Nanobody mutations at an interface with DNA polymerase III subunit chi

Target, subunit chi from Gammaproteobacteria: MKEVDFYILSKDDIGSTMMFVCKLSEKAYKMKKSISILTPNHDFSEKLSELLWGFKKESFLPNTIKISKKKECSNSISVTHNEDFLDNSDVLINLSDQDMDNCQSANRLIEIIPNNEELKKRARKKYKEYKESNYDVRSHNIK

Starting nanobody: EVQLVESGGGVVQPGGSLRLSCVASRIDLSLYVMAWYRQTPGNQRDWLATISRRGITFYADSVKGRFTVSRDNAKNTVYLQMNSLRPEDTALYYCRDFYHDYWGQGTLVTVSS

Folding the sequences together gives this model.
């Protein structure tokens, strides 16, 4: 059964969102999981990739920005704004408004929800849709 | 124990400029992504700017084009240059590294005529 975890953040800014995603990616990376991150746009992908590489000296997170469907890199973390460029991975982290339905191959999906009322409304709709599609869905409020 | 000390705050007229400094002890700031925040009474801290280890900068829309974050690794210092200040920029300003959950005391900026 596929799993979805919703992480509802306490703040709505891009800086706080990127900080949380870096920490989450570090945790999954240390567990030897492959990770795909779907971002809202290319500029976001570039910024996030920079932060992952330089998160901190002891735990930099090697990653590749995907700009095509080609499988061109061996890094276990990939970042893209285009869902068509997503690799198969153990974990998919969604930072976009795109719906992640049954067409994704990852067994664990993560939905990151900044503290924004419009995004929370969309998240509640996604939550219902995932449950109707027989996903194991969990929700977490992050302080 | 890590200590971050913000300074350079003060009273300035609208349209004026200030340069804030963030100096660290017991931590090498060149090893971390650094950020600036501000807080008004009764509100959460708002993110303003981030600077990567290589000096790549990101800004909140509210300050983009007016504020510039920079770093001087030789002095173990991060700066926030604030130009074209407005009364709504009145706040307590904080720096932090991107990894540790720690806040300094902040430095107060007051923009008033």
């Amino acid at each position: 059964m596929k799993e979805v975890d919703f992480y509802i953040l306490s703040k709505d800014d891009i800086g706080s969102t990127m900080m949380f995603v870096c920490k989450l990616s570090e945790k999954a990376y240390k567990m030897k999981k492959s990770i795909s991150i779907l971002t809202p746009n290319h500029d976001f992908s570039e910024k996030l990739s920079e932060l992952l590489w330089g998160f901190k000296k002891e735990s930099f997170l090697p990653n590749t920005i995907k700009i095509s469907k080609k499988k061109e890199c061996s890094n276990s973390i990939s970042v893209t704004h285009n869902e068509d460029f997503l690799d198969n991975s153990d974990v998919l982290i969604n930072l976009s408004d795109q719906d992640m339905d049954n067409c994704q191959s990852a067994n664990r999906l993560i939905e990151i929800i900044p503290n924004n009322e419009e995004l929370k409304k969309r998240a509640r709709k996604k939550y219902k849709e995932y449950k109707e599609s027989n996903y194991d869905v969990r929700s977490h409020n992050i302080k | 124990e890590v200590q971050l000390v913000e300074s350079g705050g003060g009273v300035v007229q609208p349209g004026g400029s200030l340069r804030l400094s963030c100096v660290a002890s017991r931590i090498d700031l060149s090893l971390y992504v650094m950020a600036w925040y501000r807080q008004t009474p009764g509100n959460q801290r708002d993110w303003l700017a981030t600077i990567s280890r290589r000096g790549i900068t990101f800004y909140a829309d509210s300050v983009k084009g007016r504020f510039t974050v920079s770093r001087d690794n030789a002095k173990n210092t991060v700066y926030l240059q604030m130009n074209s200040l407005r009364p709504e920029d009145t706040a307590l300003y904080y720096c932090r590294d991107f990894y540790h959950d720690y806040w300094g005391q902040g430095t107060l900026v007051t923009v008033s005529s």

The target site included a helical patch of Ile14, Gly15, Met18, Met19, Cys22, Leu51, Gly54 and Phe55. Charged residues accompanied it: Lys23, Lys47 and Glu50 in helices, and Lys11, Asp13, Lys56 and Lys57 in loops. Numbering is sequential along each chain, with no antibody scheme.

Nothing was measured in a lab; every structure and outcome here was computed. Each mutant was made from the incumbent, the best nanobody so far, and compared with it.

Mutant 1. R54K changed a CDR2 arginine that formed a salt bridge with target Glu50, and F98L changed a CDR3 ring lying against target Met19, Leu51 and Phe55. Predicted affinity fell. The complex could not be modelled reliably, so weaker charge pairing and reduced nonpolar coverage were only possible explanations.

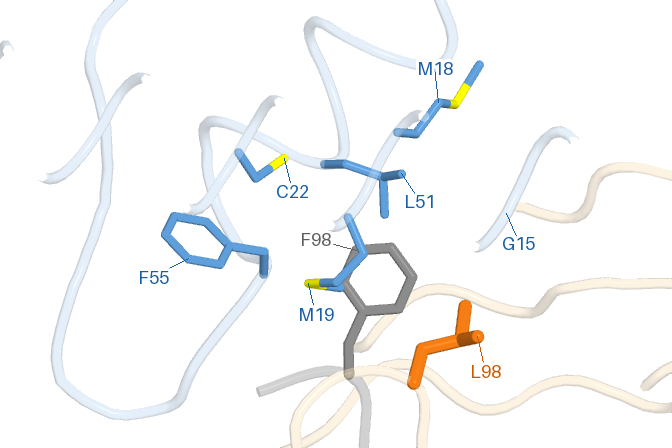
F98L near target Met19, Leu51 and Phe55, with the old side chain gray, the new one orange and target residues blue. Only one of the repeated predictions is pictured each time, with dashes for its possible hydrogen bonds; the text follows the consensus of the predictions, so the two can differ.

Mutant 2. Y32S removed a CDR1 ring that touched target Lys56, while I56V shortened a CDR2 side chain resting on target Glu50. The pair was predicted to be deleterious, with no dependable pose. Either truncation may have cost contact surface.

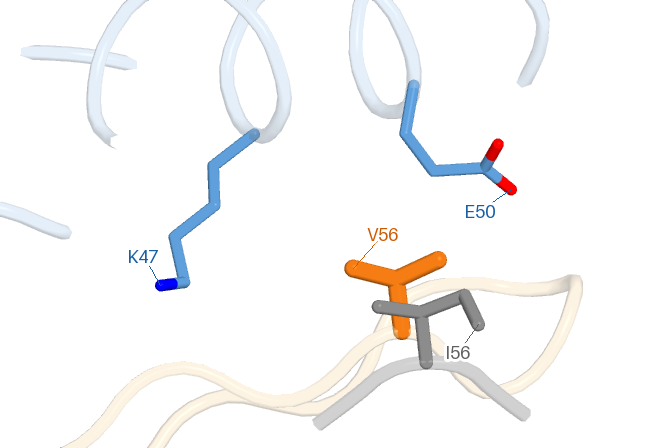
I56V with target Lys47 and Glu50.

Mutant 3. Y99E replaced the CDR3 tyrosine that leaned on target Lys56 and hydrogen-bonded to it. Predicted affinity was lower, and the binding mode was uncertain. Although glutamate can pair with lysine, the aromatic surface may have mattered more.

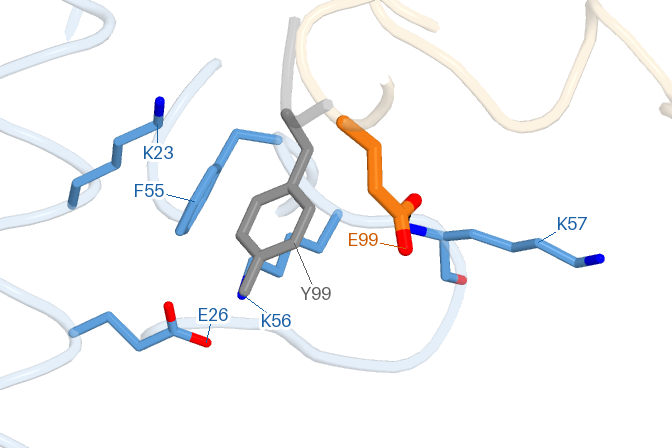
Y99E with target Lys23, Phe55, Lys56 and Lys57.

Mutant 4. F58Y added a hydroxyl to the CDR2 ring contacting target Lys47 and Leu51. This was computed to be unfavorable. No trustworthy pose emerged, but a polar tip could have been costly to bury there.

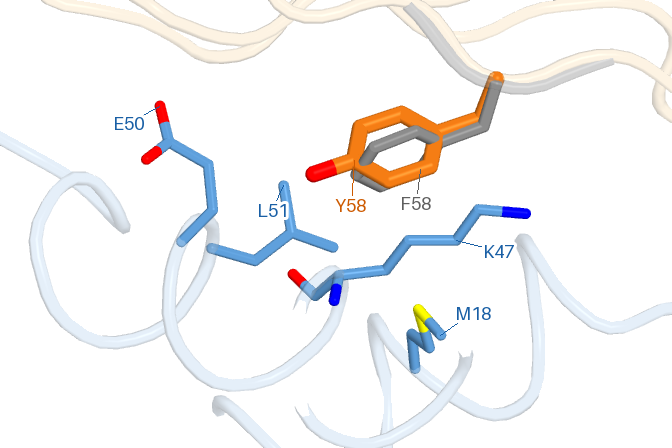
F58Y laid onto the earlier design's pose, with target Met18, Lys47 and Leu51.

Mutant 5. R54N took away the charge that paired with target Glu50, and F98L shrank the ring against target Met19, Leu51 and Phe55. Predicted affinity fell, and placement was unreliable. The leucine shared with mutant 1 was a suspect, but it was never tested alone.

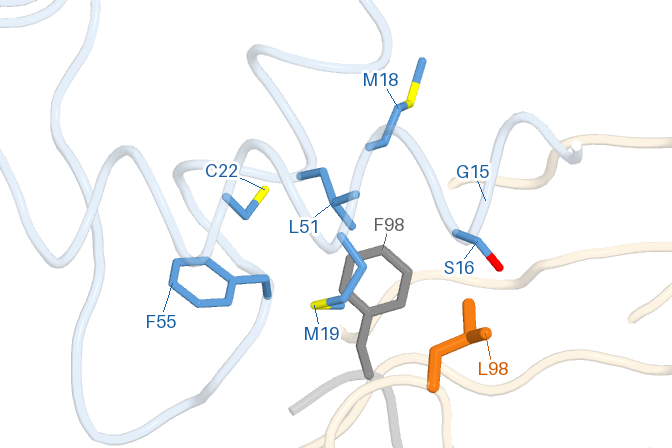
F98L with target Gly15, Met19, Leu51 and Phe55.

Mutant 6. I56R put a positive charge where isoleucine had touched target Glu50. It was predicted to be deleterious. With no credible pose, there was no evidence of a new salt bridge, and the position may have preferred a nonpolar side chain.

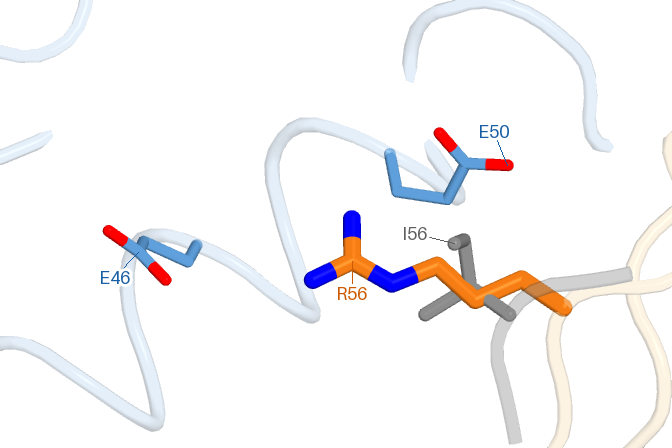
I56R with target Glu46 and Glu50.

Mutant 7. R54Y replaced the salt-bridge partner of target Glu50, and F58H made the ring beside target Lys47 and Leu51 more polar. The combination was computed to be unfavorable and gave no dependable geometry. Lost charge, added polarity or both could have been responsible.

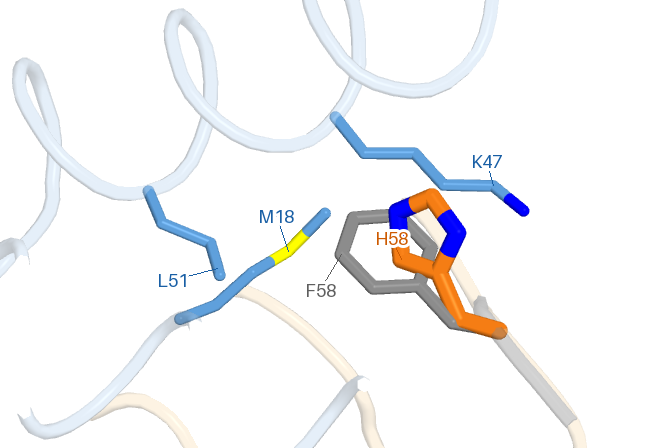
F58H laid onto the earlier design's pose, with target Met18, Lys47 and Leu51.

Mutant 8. In CDR3, R96K changed an arginine that only grazed target Met19, and F98G deleted the side chain covering target Met19, Leu51 and Phe55. Predicted affinity was lower, with the docking unresolved. Glycine could have left a gap and loosened the loop, although the mutations were not separated.

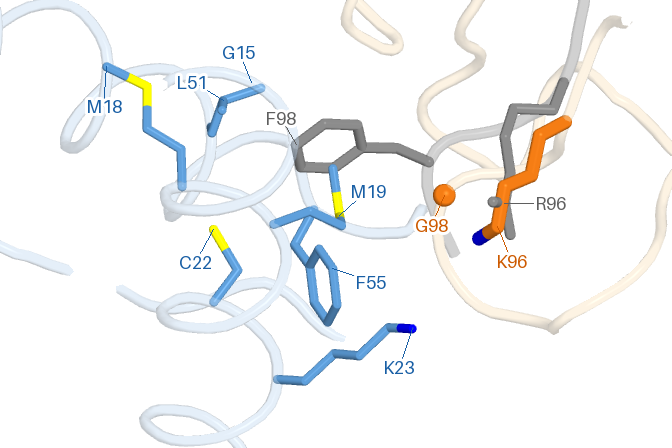
F98G and R96K with target Met19, Lys23, Leu51 and Phe55.

Mutant 9. In CDR2, S52N enlarged a serine that hydrogen-bonded to target Glu50, and R53Y replaced an arginine lying over target Gly54. Predicted affinity fell, and the starting design remained the incumbent. Crowding or a lost hydrogen bond was plausible, but the pose was too uncertain to tell.

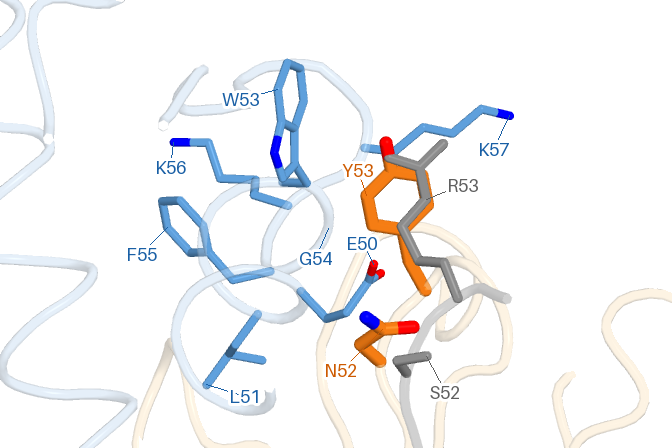
R53Y and S52N with target Glu50, Gly54 and Lys56.

Mutant 10. R53K exchanged the arginine over target Gly54 for lysine. Predicted affinity rose sharply, and this became the incumbent. Lys53 kept the Gly54 contact and added a hydrogen bond to the backbone of target Lys56, perhaps because its compact amine fitted better than a guanidinium group.

Other nanobody contacts shifted too. Tyr32 moved from target Lys56 to Lys57, Phe98 gained target Gly15 but lost Phe55, Tyr99 reached target Cys22, and Val33 lost target Leu51. The benefit may therefore have involved a broader reseating.

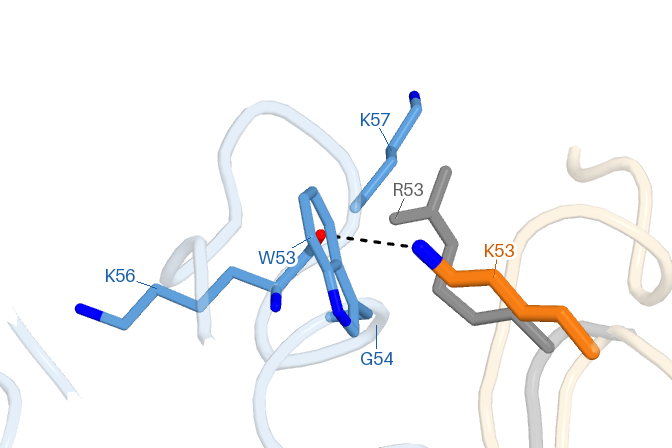
R53K with target Trp53, Gly54, Lys56 and Lys57.

Mutant 11. Y99F removed the hydroxyl from a ring that now sat against target Met19, Cys22 and Phe55 and hydrogen-bonded to the target Leu51 backbone. H100N changed a CDR3 neighbor with no persistent target contact. The modelled interface improved, and both were carried forward. Phe99 kept the nonpolar contacts without the hydrogen bond, while Asn100 made no lasting contact. Nanobody Val33 regained target Leu51 as Phe98 lost it. A plain ring plausibly suited this patch, though this comparison alone could not assign the credit.

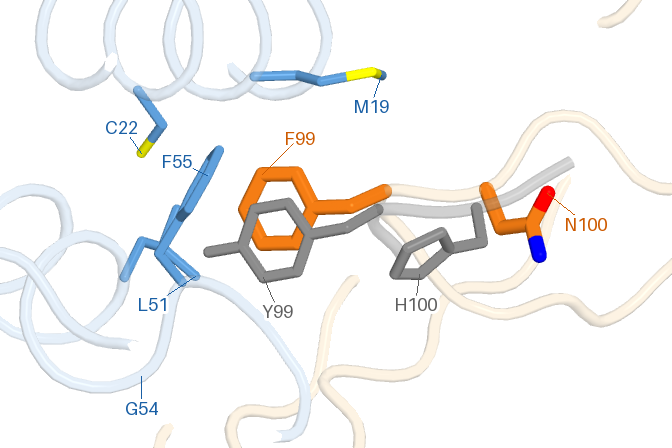
Y99F and H100N with target Met19, Cys22, Leu51 and Phe55.

Mutant 12. F99Y restored the hydroxyl to the ring touching target Met19, Cys22 and Phe55, leaving Asn100 in place. The modelled interface deteriorated. Tyr99 retained only Phe55, suggesting that accommodating the hydroxyl drew the ring away from the rest of the patch. This isolated a preference for phenylalanine, at least alongside Asn100.

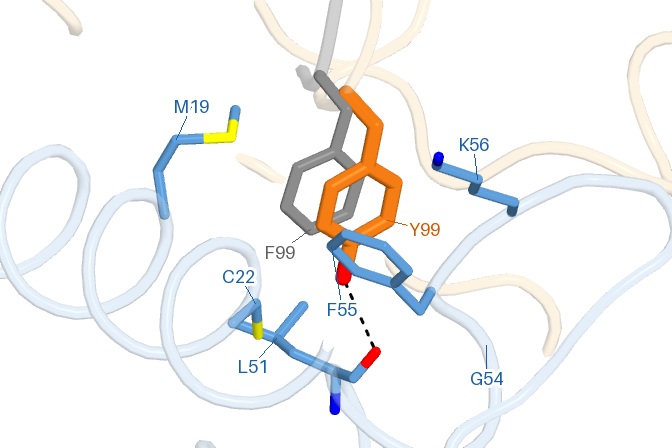
F99Y with target Met19, Cys22 and Phe55.

Mutant 13. I56L moved the branch point of the side chain against target Glu50. It was predicted to be neutral and was not kept. Leu56 reached target Lys47 as well, but nanobody Arg54 lost its salt bridge to Glu50, so the effects may have cancelled.

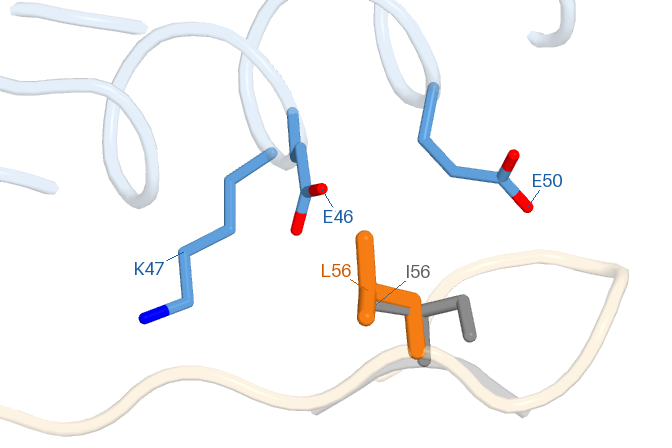
I56L with target Glu46, Lys47 and Glu50.

Mutant 14. Y32T replaced the CDR1 tyrosine resting against target Lys57. Predicted affinity fell steeply. Thr32 made no sustained target contact, probably because it was too short to meet the lysine's aliphatic stem. The ring may also have supported the nanobody's loops.

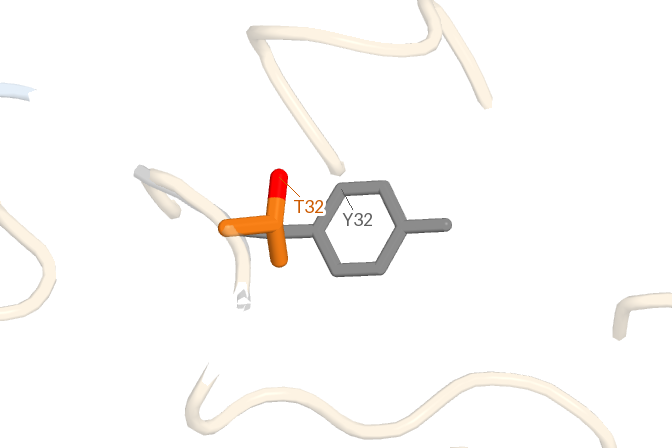
Y32T with the old binder laid onto the new pose and no target residue close enough to draw.

Mutant 15. D101S neutralized a CDR3 aspartate that had no stable contact with the target. It was computed to be unfavorable. Ser101 made none either, and nanobody Phe99 even gained target Leu51, so the contacts did not explain the result.

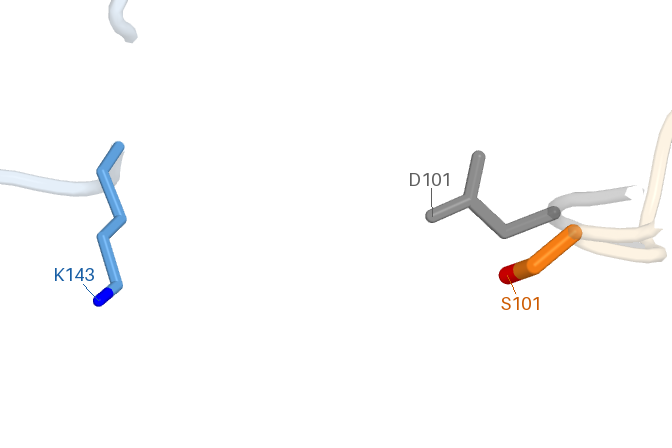
D101S with target Lys143.

Mutant 16. I56M lengthened the side chain touching target Glu50, and F58I replaced a ring that by now contacted target Ile14, Met18, Lys47 and Leu51. Predicted affinity was higher, and both were kept. Met56 spanned target Lys47, Glu50 and Leu51, while Ile58 held only Lys47 and Leu51. Flexible methionine may have used room freed by the smaller neighbor, but neither mutation was tested alone.

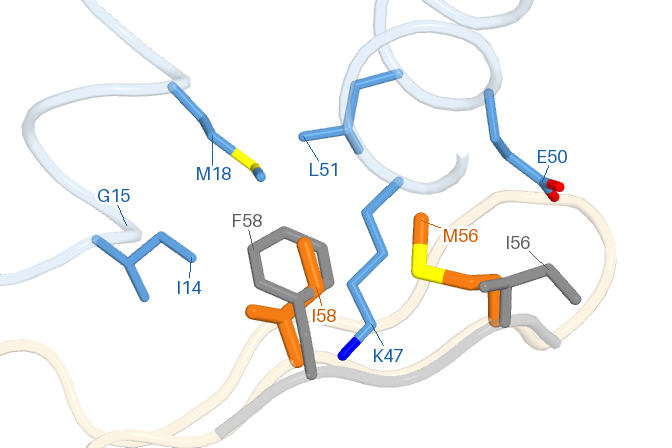
F58I and I56M with target Ile14, Met18, Lys47, Glu50 and Leu51.

Mutant 16 was the best overall, carrying R53K, I56M, F58I, Y99F and H100N. Its interface was modelled with confidence, and its predicted affinity was far higher than the starting design's.

Final nanobody: EVQLVESGGGVVQPGGSLRLSCVASRIDLSLYVMAWYRQTPGNQRDWLATISKRGMTIYADSVKGRFTVSRDNAKNTVYLQMNSLRPEDTALYYCRDFFNDYWGQGTLVTVSS

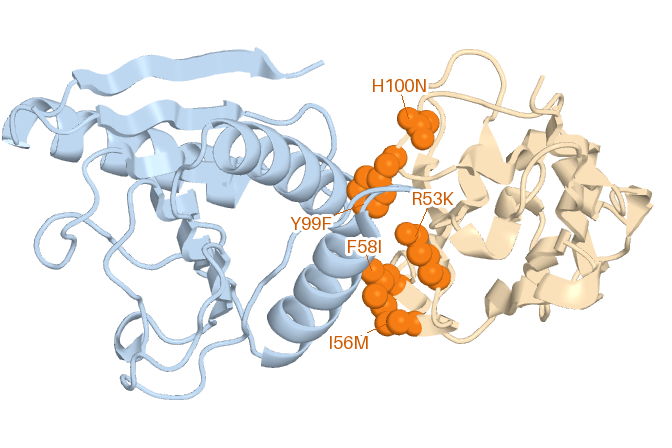
The whole final complex, with the target pale blue, the binder pale orange and side chains that differ from the start as orange spheres.

For this target, the predictions favored nonpolar coverage of the helices with polar anchors around it. In CDR3, that meant Phe98 over target Gly15 and Met19, and Phe99 over target Met19, Cys22 and Phe55. In CDR2, it meant Met56 and Ile58 together over target Lys47 and Leu51, a small Ser52 hydrogen-bonding to target Glu50, and Lys53 reaching the target Lys56 backbone. CDR1 supplied a large ring, Tyr32, which joined Leu31 against target Lys57, while Val33 met target Leu51.

The framework contributed through untested positions: Trp47 covered target Asp13, Ile14 and Gly15, and Gln44, Arg45 and Asp46 engaged target Lys11, the last through a salt bridge. The nanobody's Arg54 salt bridge was absent from the final interface, and its Arg96 sat near target Lys23, a possible repulsion.

The predictions argued against a small residue at nanobody position 32, arginine at 53 or 56, polar rings at 58, tyrosine or glutamate at 99, and serine at 101. Shrinking Phe98 also looked risky, although that evidence came only from paired mutations with uncertain poses.